The target was subunit 31 of the Mediator of RNA polymerase II transcription from Paramecium, possibly a single domain of it. The site was largely helical, with nonpolar side chains set among polar and charged ones. The binder was a nanobody, numbered here sequentially along its chain rather than by an antibody scheme. All structures and binding effects were predicted, not measured, and may be mistaken.

Target sequence: MQKIYDDYKRFQMDLEFVQLLANPQYIYQLATKQYFEDDQFVNYLQYLLYFKRPEFLKYIKYPVCIKMLDCLQNEEFRLQMKDRNFADKISKQIEVTFQILQSK

Starting nanobody sequence: EVQLVESGGGVVQPGGSLRLSCVASRISPGFDLKAWYRQTPGNQRDWLATILNDGGTNYADSVKGRFTVSRDNAKNTVYLQMNSLRPEDTALYYCRDMLSEYWGQGTLVTVSS

Backbone model:
């Protein structure tokens, strides 16, 4: 009972967090607050790749968050997200993509 | 799964130029992020430049002003124009899709007199 409830609560927290990664400005805040210098946090980002499995992917409401999660596996991408101008370019690209998908 | 093939490497004298190409098997719809790296023996791969699907770029300080990344999405190709080459630029050059963990085999650039 307790383990099943704890696993469900963790899944809900993971699902909420991973979808925040759809917002590049949130990633910019994580970068500037030095979360990516914490190895445990970087390991957590790698752990969240389980959402790419079909049985978990179906719960993702904002699919771009999976693309952002893939990029975040790269140290060089995490470092570039400390640059406000680069984060703004990512935001612009995501906004254009969202408009294209909505126009169908 | 993205397959990447780099080409255009060769031997060039200091001060010379080369244009590298990277042909990708696919470009991710709507959002695509490609990068160039280089590697010398015994060292980690160094990031050089990143390019977004819309042509937005970011450069490492070591190559800013000398290297230019561009792309032709109709050909699924990313380019690295390298100018004012120096012996220190001698390396194996790699293209990477930042949405995946895969690398190409690289293309060798040798800058020597």
């Amino acid at each position: 009972m307790q383990k099943i409830y704890d696993d469900y609560k963790r899944f809900q927290m993971d699902l909420e967090f991973v979808q925040l990664l759809a917002n590049p400005q949130y990633i910019y805040q994580l970068a500037t607050k030095q979360y990516f210098e914490d190895d445990q946090f970087v390991n957590y980002l790698q752990y969240l790749l389980y959402f790419k499995r079909p049985e978990f992917l179906k719960y993702i409401k904002y699919p771009v968050c999976i693309k952002m999660l893939d990029c975040l596996q790269n140290e060089e991408f995490r470092l570039q997200m400390k640059d406000r101008n680069f984060a703004d370019k990512i935001s612009k690209q995501i906004e254009v993509t969202f408009q294209i998908l909505q126009s169908k | 799964e993205v397959q990447l093939v780099e080409s255009g490497g060769g031997v060039v004298q200091p001060g010379g130029s080369l244009r590298l190409s990277c042909v990708a098997s696919r470009i991710s719809p709507g959002f695509d992020l490609k990068a160039w790296y280089r590697q010398t023996p015994g060292n980690q791969r160094d990031w050089l430049a990143t390019i977004l699907n819309d042509g937005g770029t970011n450069y490492a300080d070591s190559v800013k002003g000398r290297f230019t990344v561009s792309r032709d999405n109709a050909k699924n190709t990313v380019y690295l124009q390298m100018n004012s080459l120096r012996p220190e630029d001698t390396a194996l050059y790699y293209c990477r899709d930042m949405l995946s963990e895969y690398w190409g085999q690289g293309t060798l650039v040798t800058v020597s007199s």

At the outset, the nanobody's CDR1 placed Phe31 against target Lys67, Met68, Cys71, Ile90, Gln93 and Ile94. CDR2 lay along target Gln80, Phe86, Lys89, Ile90 and Gln93, while CDR3 reached Lys67, Cys71, Asn74 and Phe77. Framework residues Tyr37 and Trp47 both met target Glu76. A script chose the swaps, and each design was built on and compared with the best so far, the incumbent.

The first design combined N53Q in CDR2 with L99F in CDR3, for a large predicted loss. Binder Asn53 had only grazed target Gln93, whereas Leu99 had rested on target Lys67 and Cys71. Both replacements were bulkier, but the variant could not be placed reliably, and the effect could not be assigned to either. Both were dropped.

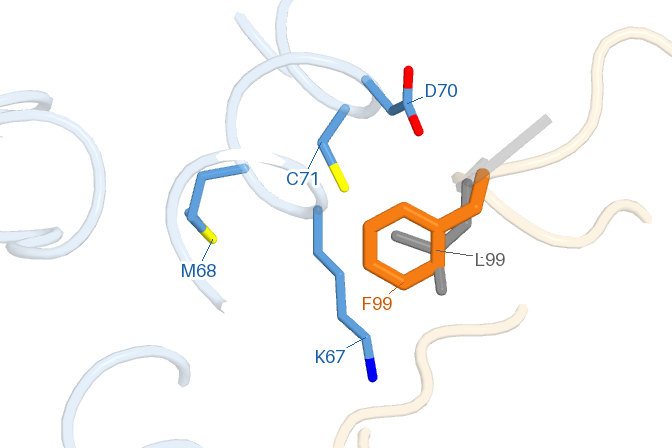
L99F beside target Lys67, Met68, Asp70 and Cys71, with the old side chain gray, the new one orange and target residues blue, as in all close-ups. In every panel, a dashed line is a polar contact in that particular model; the text counts only contacts that most of the models share.

Pairing P29N in CDR1 with E101P in CDR3 was expected to help, and this design became the incumbent. The backbone of binder Pro29 had hydrogen-bonded to target Lys67, but Asn29 made no lasting contact, nor did either residue at position 101. Binder Ser28 also lost its bond to Lys67, and Asp54 its packing on target Gln93. The contacts did not explain the gain. Proline restricts the backbone, so loop shape may have mattered, through either swap or both.

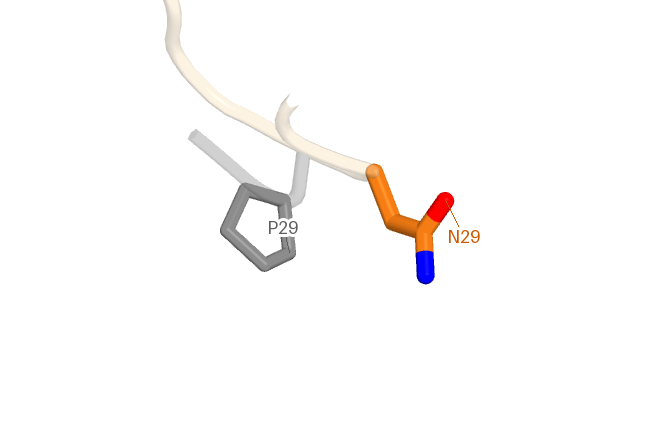
P29N, with no target residue near enough to be drawn.

L99F alone, on this new incumbent, gave a large predicted loss and was discarded. Where binder Leu99 had lain against target Lys67 and Cys71, the phenylalanine variant had no dependable binding mode. In this background, the ring was enough to unsettle the model without N53Q.

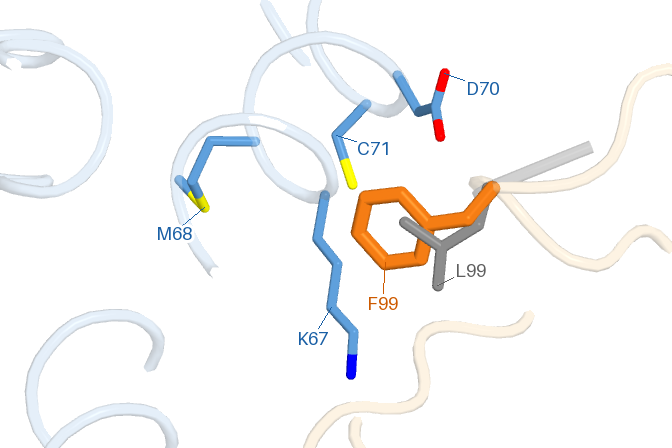
L99F laid onto the incumbent's pose, near target Lys67, Met68, Asp70 and Cys71.

The next design carried L33Q in CDR1 and L52Q in CDR2, which together were expected to hurt badly. Binder Leu33 had packed against target Phe77 and Ile90, and Leu52 against Lys89, Ile90 and Gln93. No convincing complex remained, and neither swap was kept. Burying polar amides against this largely nonpolar patch was probably costly, although their separate effects were unknown.

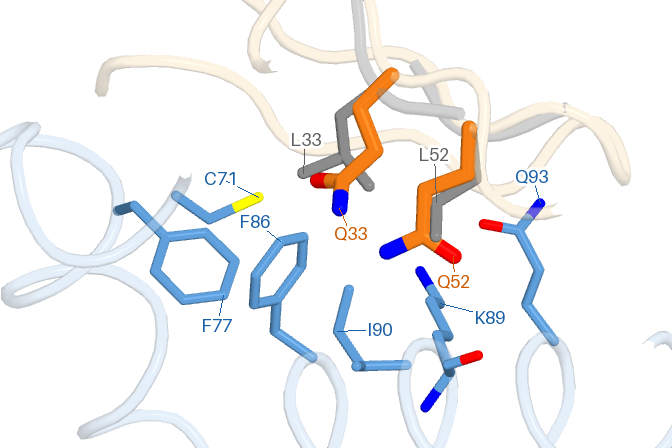
L33Q and L52Q laid onto the incumbent's pose, among target Cys71, Phe77, Phe86, Lys89, Ile90 and Gln93.

T57N, in CDR2, brought a predicted gain and was carried forward. Binder Thr57 and Asn57 made the same backbone hydrogen bond to target Lys89, so no new contact accounted for it. Asparagine tolerates a wider range of backbone angles than the beta-branched threonine and may have suited the loop better.

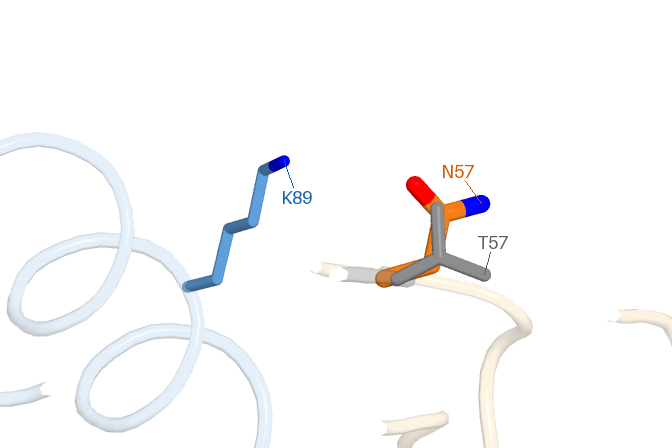
T57N beside target Lys89.

With Asn57 in place, L99F was tried again and was expected to make little difference. Binder Phe99 kept the leucine's contacts with target Lys67 and Cys71 and added Asp70, while binder Phe31 gained target Val64 and lost Cys71. The ring could therefore be accommodated, and its effect seemed to depend on the background, though the contacts did not show why. The incumbent kept Leu99.

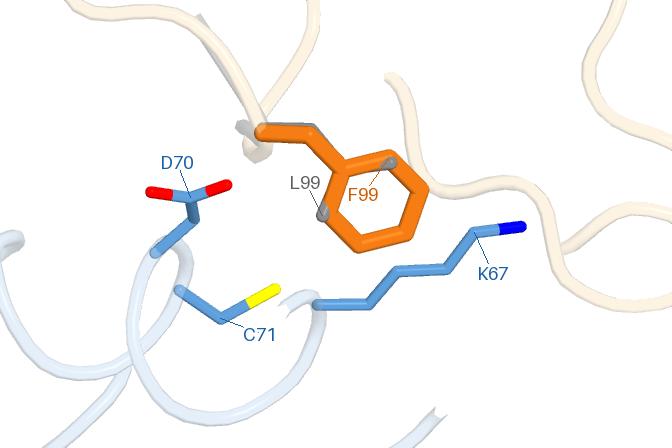
L99F beside target Lys67, Asp70 and Cys71.

D54T in CDR2, together with the reversion P101E in CDR3, produced a predicted loss. Binder Asp54 had only brushed target Lys92 and Gln93, whereas Thr54 bonded to Gln93 through both backbone and side chain and packed on Gln93 and Val96. Binder Glu101 lightly touched target Gln73 and Asn74, but Phe31 came away from target Cys71. A richer set of local contacts thus did not make a better design. Neither swap could be blamed individually, and both were set aside.

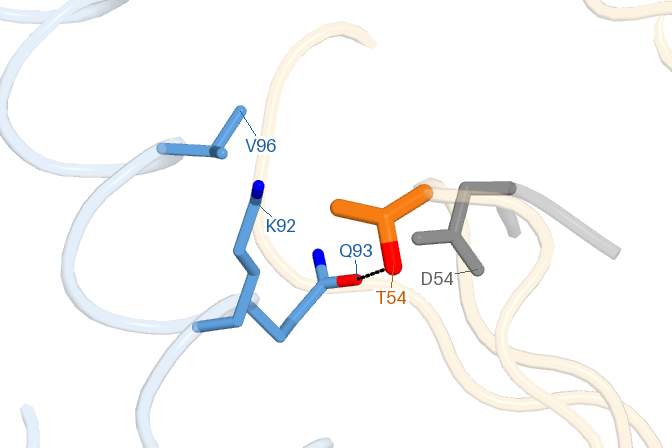
D54T beside target Lys92, Gln93 and Val96.

N58G, in CDR2, was expected to hurt severely and was not retained. Binder Asn58 had hydrogen-bonded to target Gln80 and leaned on Phe86; with glycine, the nanobody found no settled position. Removing the side chain presumably forfeited both interactions and may also have loosened the backbone.

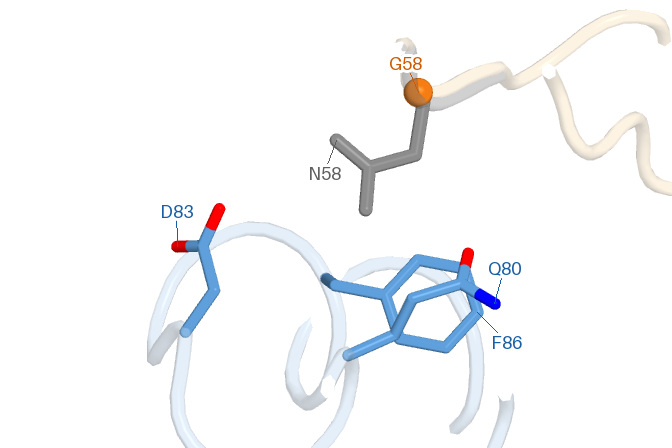
N58G laid onto the incumbent's pose, near target Gln80, Asp83 and Phe86.

At the base of CDR3, R96T led to a large predicted loss, leaving the incumbent unchanged. Binder Arg96 had made a hydrogen bond to target Asn74, in a loop between helices, and the variant could not be positioned with confidence. Threonine can also donate a hydrogen bond but was probably too short to reach.

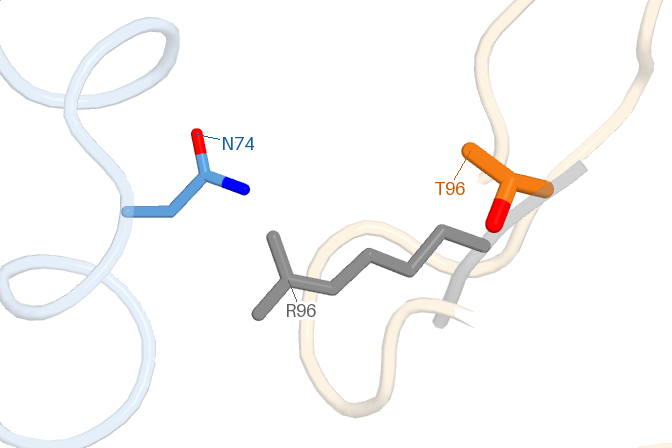
R96T near target Asn74.

The CDR3 swap M98L was predicted to be roughly neutral and was not adopted. Binder Leu98 preserved the backbone hydrogen bond to target Asn74 but lacked the methionine's packing on Asn74 and Phe77, and neighboring Leu99 lost target Cys71. This suggested that the backbone bond, which does not require a particular side chain, mattered more than that packing.

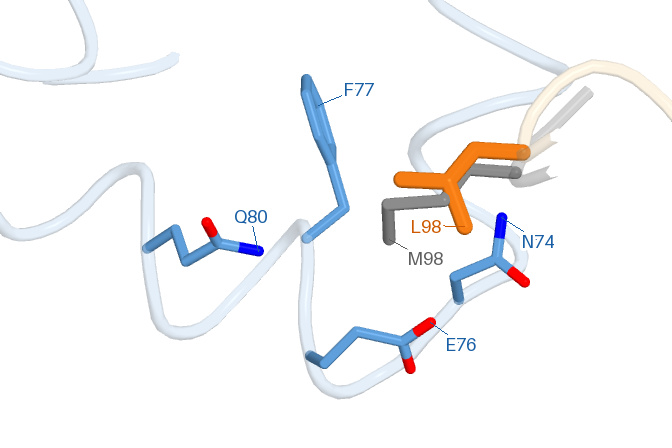
M98L near target Asn74, Glu76, Phe77 and Gln80.

L99D was expected to hurt. In place of the leucine's packing on target Lys67 and Cys71, binder Asp99 formed a salt bridge with Lys67 and lay against Asp70 and Cys71. Elsewhere, binder Asn58 lost its bond to target Gln80, and Met98 its packing on target Asn74. Those losses, along with the like charge of target Asp70 nearby, may have outweighed the salt bridge. Leu99 stayed.

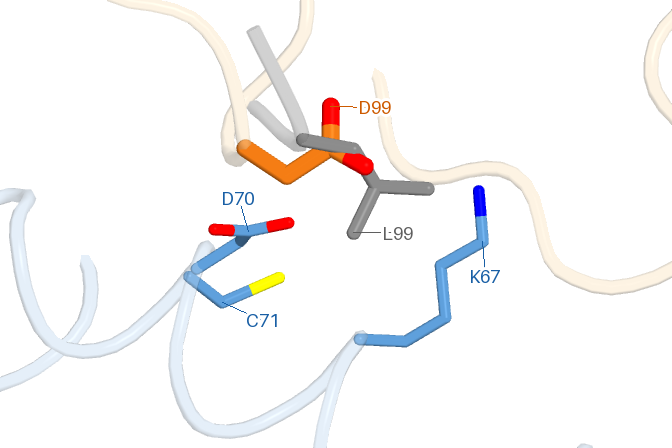
L99D beside target Lys67, Asp70 and Cys71.

A design with L52R showed a large predicted loss and was rejected. Binder Leu52 had sat against target Lys89, Ile90 and Gln93, and no reliable arrangement emerged with arginine. A long, positively charged side chain was plausibly a poor match for both nonpolar Ile90 and positive Lys89.

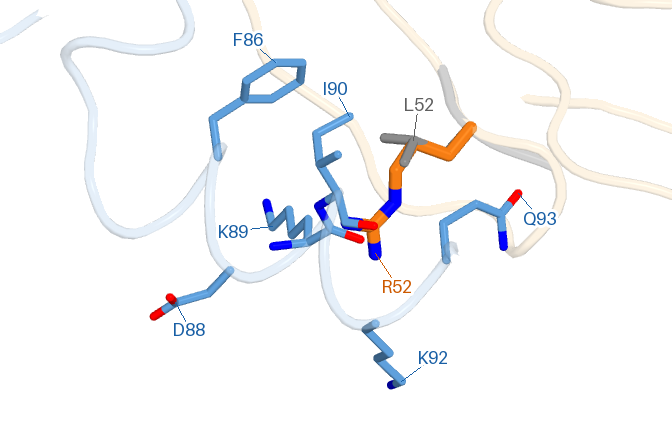
L52R laid onto the incumbent's pose, near target Phe86, Asp88, Lys89, Ile90, Lys92 and Gln93.

D32S in CDR1 and T50D in CDR2 were jointly expected to hurt greatly. Binder Asp32 had made only glancing contact with target Gln93, while Thr50 had hydrogen-bonded to target Gln80 and packed on Phe86. The variant's placement was uncertain. Burying a carboxylate beside the aromatic ring was one possible cause, but the swaps were not separated, and neither was kept.

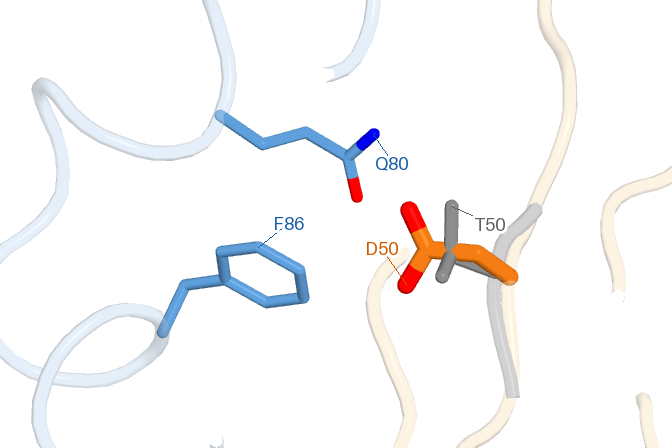
T50D laid onto the incumbent's pose, near target Gln80 and Phe86.

For L33Y, the result was a large predicted loss, and the incumbent stood. The leucine's contacts with target Phe77 and Ile90 gave way to a model with no trustworthy pose. Tyrosine offers ample nonpolar surface, but its larger ring and polar hydroxyl may not have fitted the space between those residues.

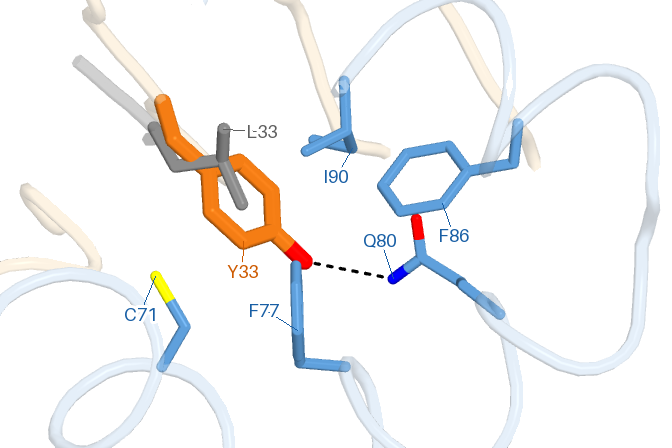
L33Y among target Cys71, Phe77, Gln80, Phe86 and Ile90.

T50I gave a predicted loss and was discarded. Binder Ile50 still packed on target Phe86 but, lacking a hydroxyl, could not keep the threonine's bond to target Gln80. Binder Asn58 also lost contact with Phe86, and Met98 with target Phe77. Threonine appeared to suit this spot because it was compact and served a polar and an aromatic neighbor at once.

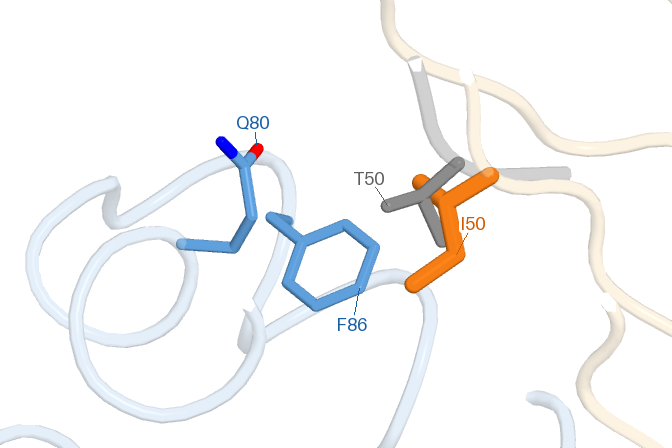
T50I beside target Gln80 and Phe86.

R96L was expected to hurt substantially and was not kept. Leucine could not reproduce the hydrogen bond from binder Arg96 to target Asn74, and no credible complex was obtained. Taken with the threonine variant, this pointed to a need for both reach and a polar tip, although a role for arginine in supporting CDR3 remained possible.

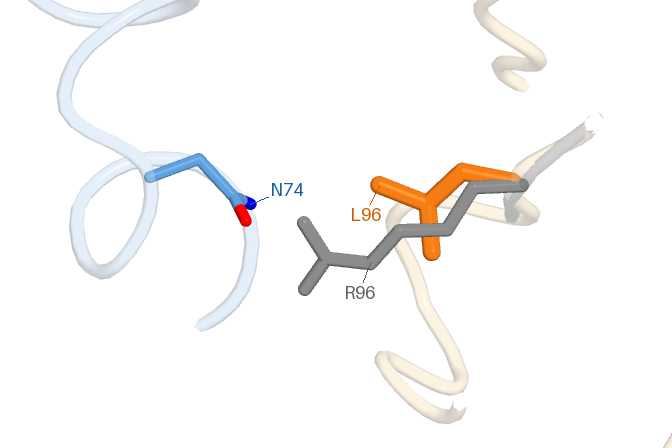
R96L laid onto the incumbent's pose, near target Asn74.

Replacing binder Leu52 with a smaller residue, in L52T, caused a large predicted loss. The packing on target Lys89, Ile90 and Gln93 could no longer be modelled with any assurance. Threonine, shorter and more polar, probably covered too little of this surface, and leucine was retained.

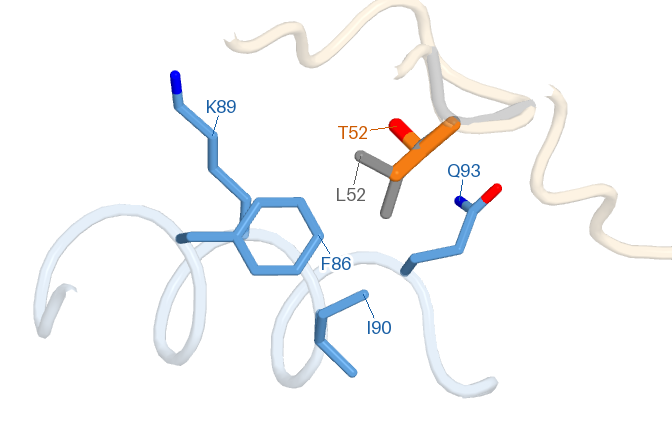
L52T laid onto the incumbent's pose, near target Phe86, Lys89, Ile90 and Gln93.

L33I was expected to help, and the design became the incumbent. Binder Ile33 kept the contact with target Phe77 but gave up Ile90, and binder Leu99 lost target Cys71, so added contacts were not the explanation. Unlike glutamine or tyrosine, isoleucine preserved the size and nonpolar character of leucine, and its branching close to the backbone may have steadied CDR1.

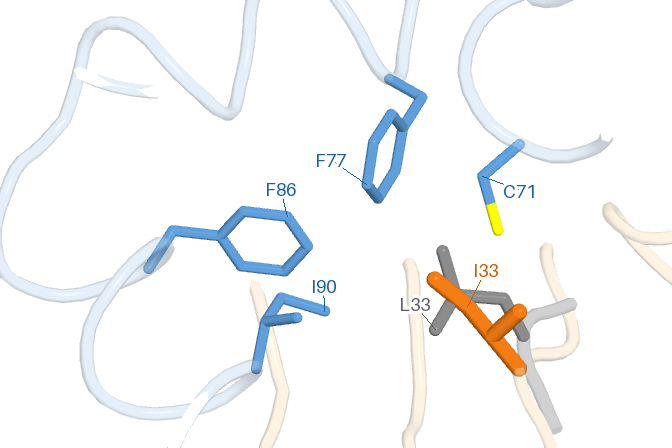
L33I among target Cys71, Phe77, Phe86 and Ile90.

L52F resulted in a large predicted loss and was dropped. In the incumbent, binder Leu52 packed on target Lys89 and Ile90, but the phenylalanine variant had no well-defined pose. Nonpolar character alone was apparently insufficient. Since larger, smaller and polar replacements had all fared poorly, the position seemed to depend on the size and shape of leucine as well.

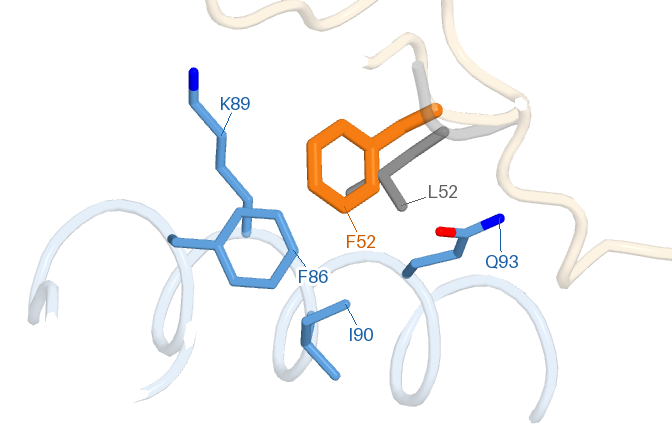
L52F near target Phe86, Lys89, Ile90 and Gln93.

The best design overall carried P29N, L33I, T57N and E101P. It represented a large predicted gain over the start, although its modelled interface was only moderately confident.

Final nanobody sequence: EVQLVESGGGVVQPGGSLRLSCVASRISNGFDIKAWYRQTPGNQRDWLATILNDGGNNYADSVKGRFTVSRDNAKNTVYLQMNSLRPEDTALYYCRDMLSPYWGQGTLVTVSS

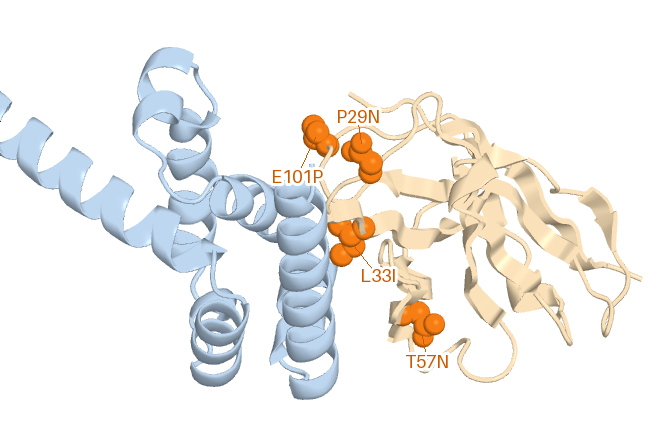
The final complex, with the target pale blue, the nanobody pale orange and the side chains that differ from the start as orange spheres.

The predictions favored a binder with a closely fitted nonpolar center. Binder Phe31 spanned target Lys67, Met68, Cys71, Ile90, Gln93 and Ile94, although it was never varied. Position 33 favored a medium-sized aliphatic residue against target Phe77, with isoleucine the best of those tried, and position 52 favored leucine against target Lys89 and Ile90.

Around this center, the predictions favored side chains able to make specific hydrogen bonds: binder Thr50 and Asn58 to target Gln80, each also packing on Phe86, and the long Arg96 to target Asn74. Binder Tyr37 and Trp47, also untested, held the edge at target Glu76 and Gln80. Backbone bonds linked binder Asn53, Asn57 and Met98 to target Gln93, Lys89 and Asn74, respectively. Asparagine was preferred to threonine at binder position 57, position 98 tolerated leucine, and Asn29 and Pro101 were favored as a pair without steady target contact.

The predictions argued against aromatic or polar replacements at binder positions 33 and 52, and against removing the hydrogen-bonding groups at 50, 58 and 96. At 99, leucine was the safest choice, since phenylalanine was at best neutral and aspartate was expected to hurt despite its salt bridge. Overall, the modelled gains came from swaps that preserved the central interactions, while extra contacts alone were a poor guide.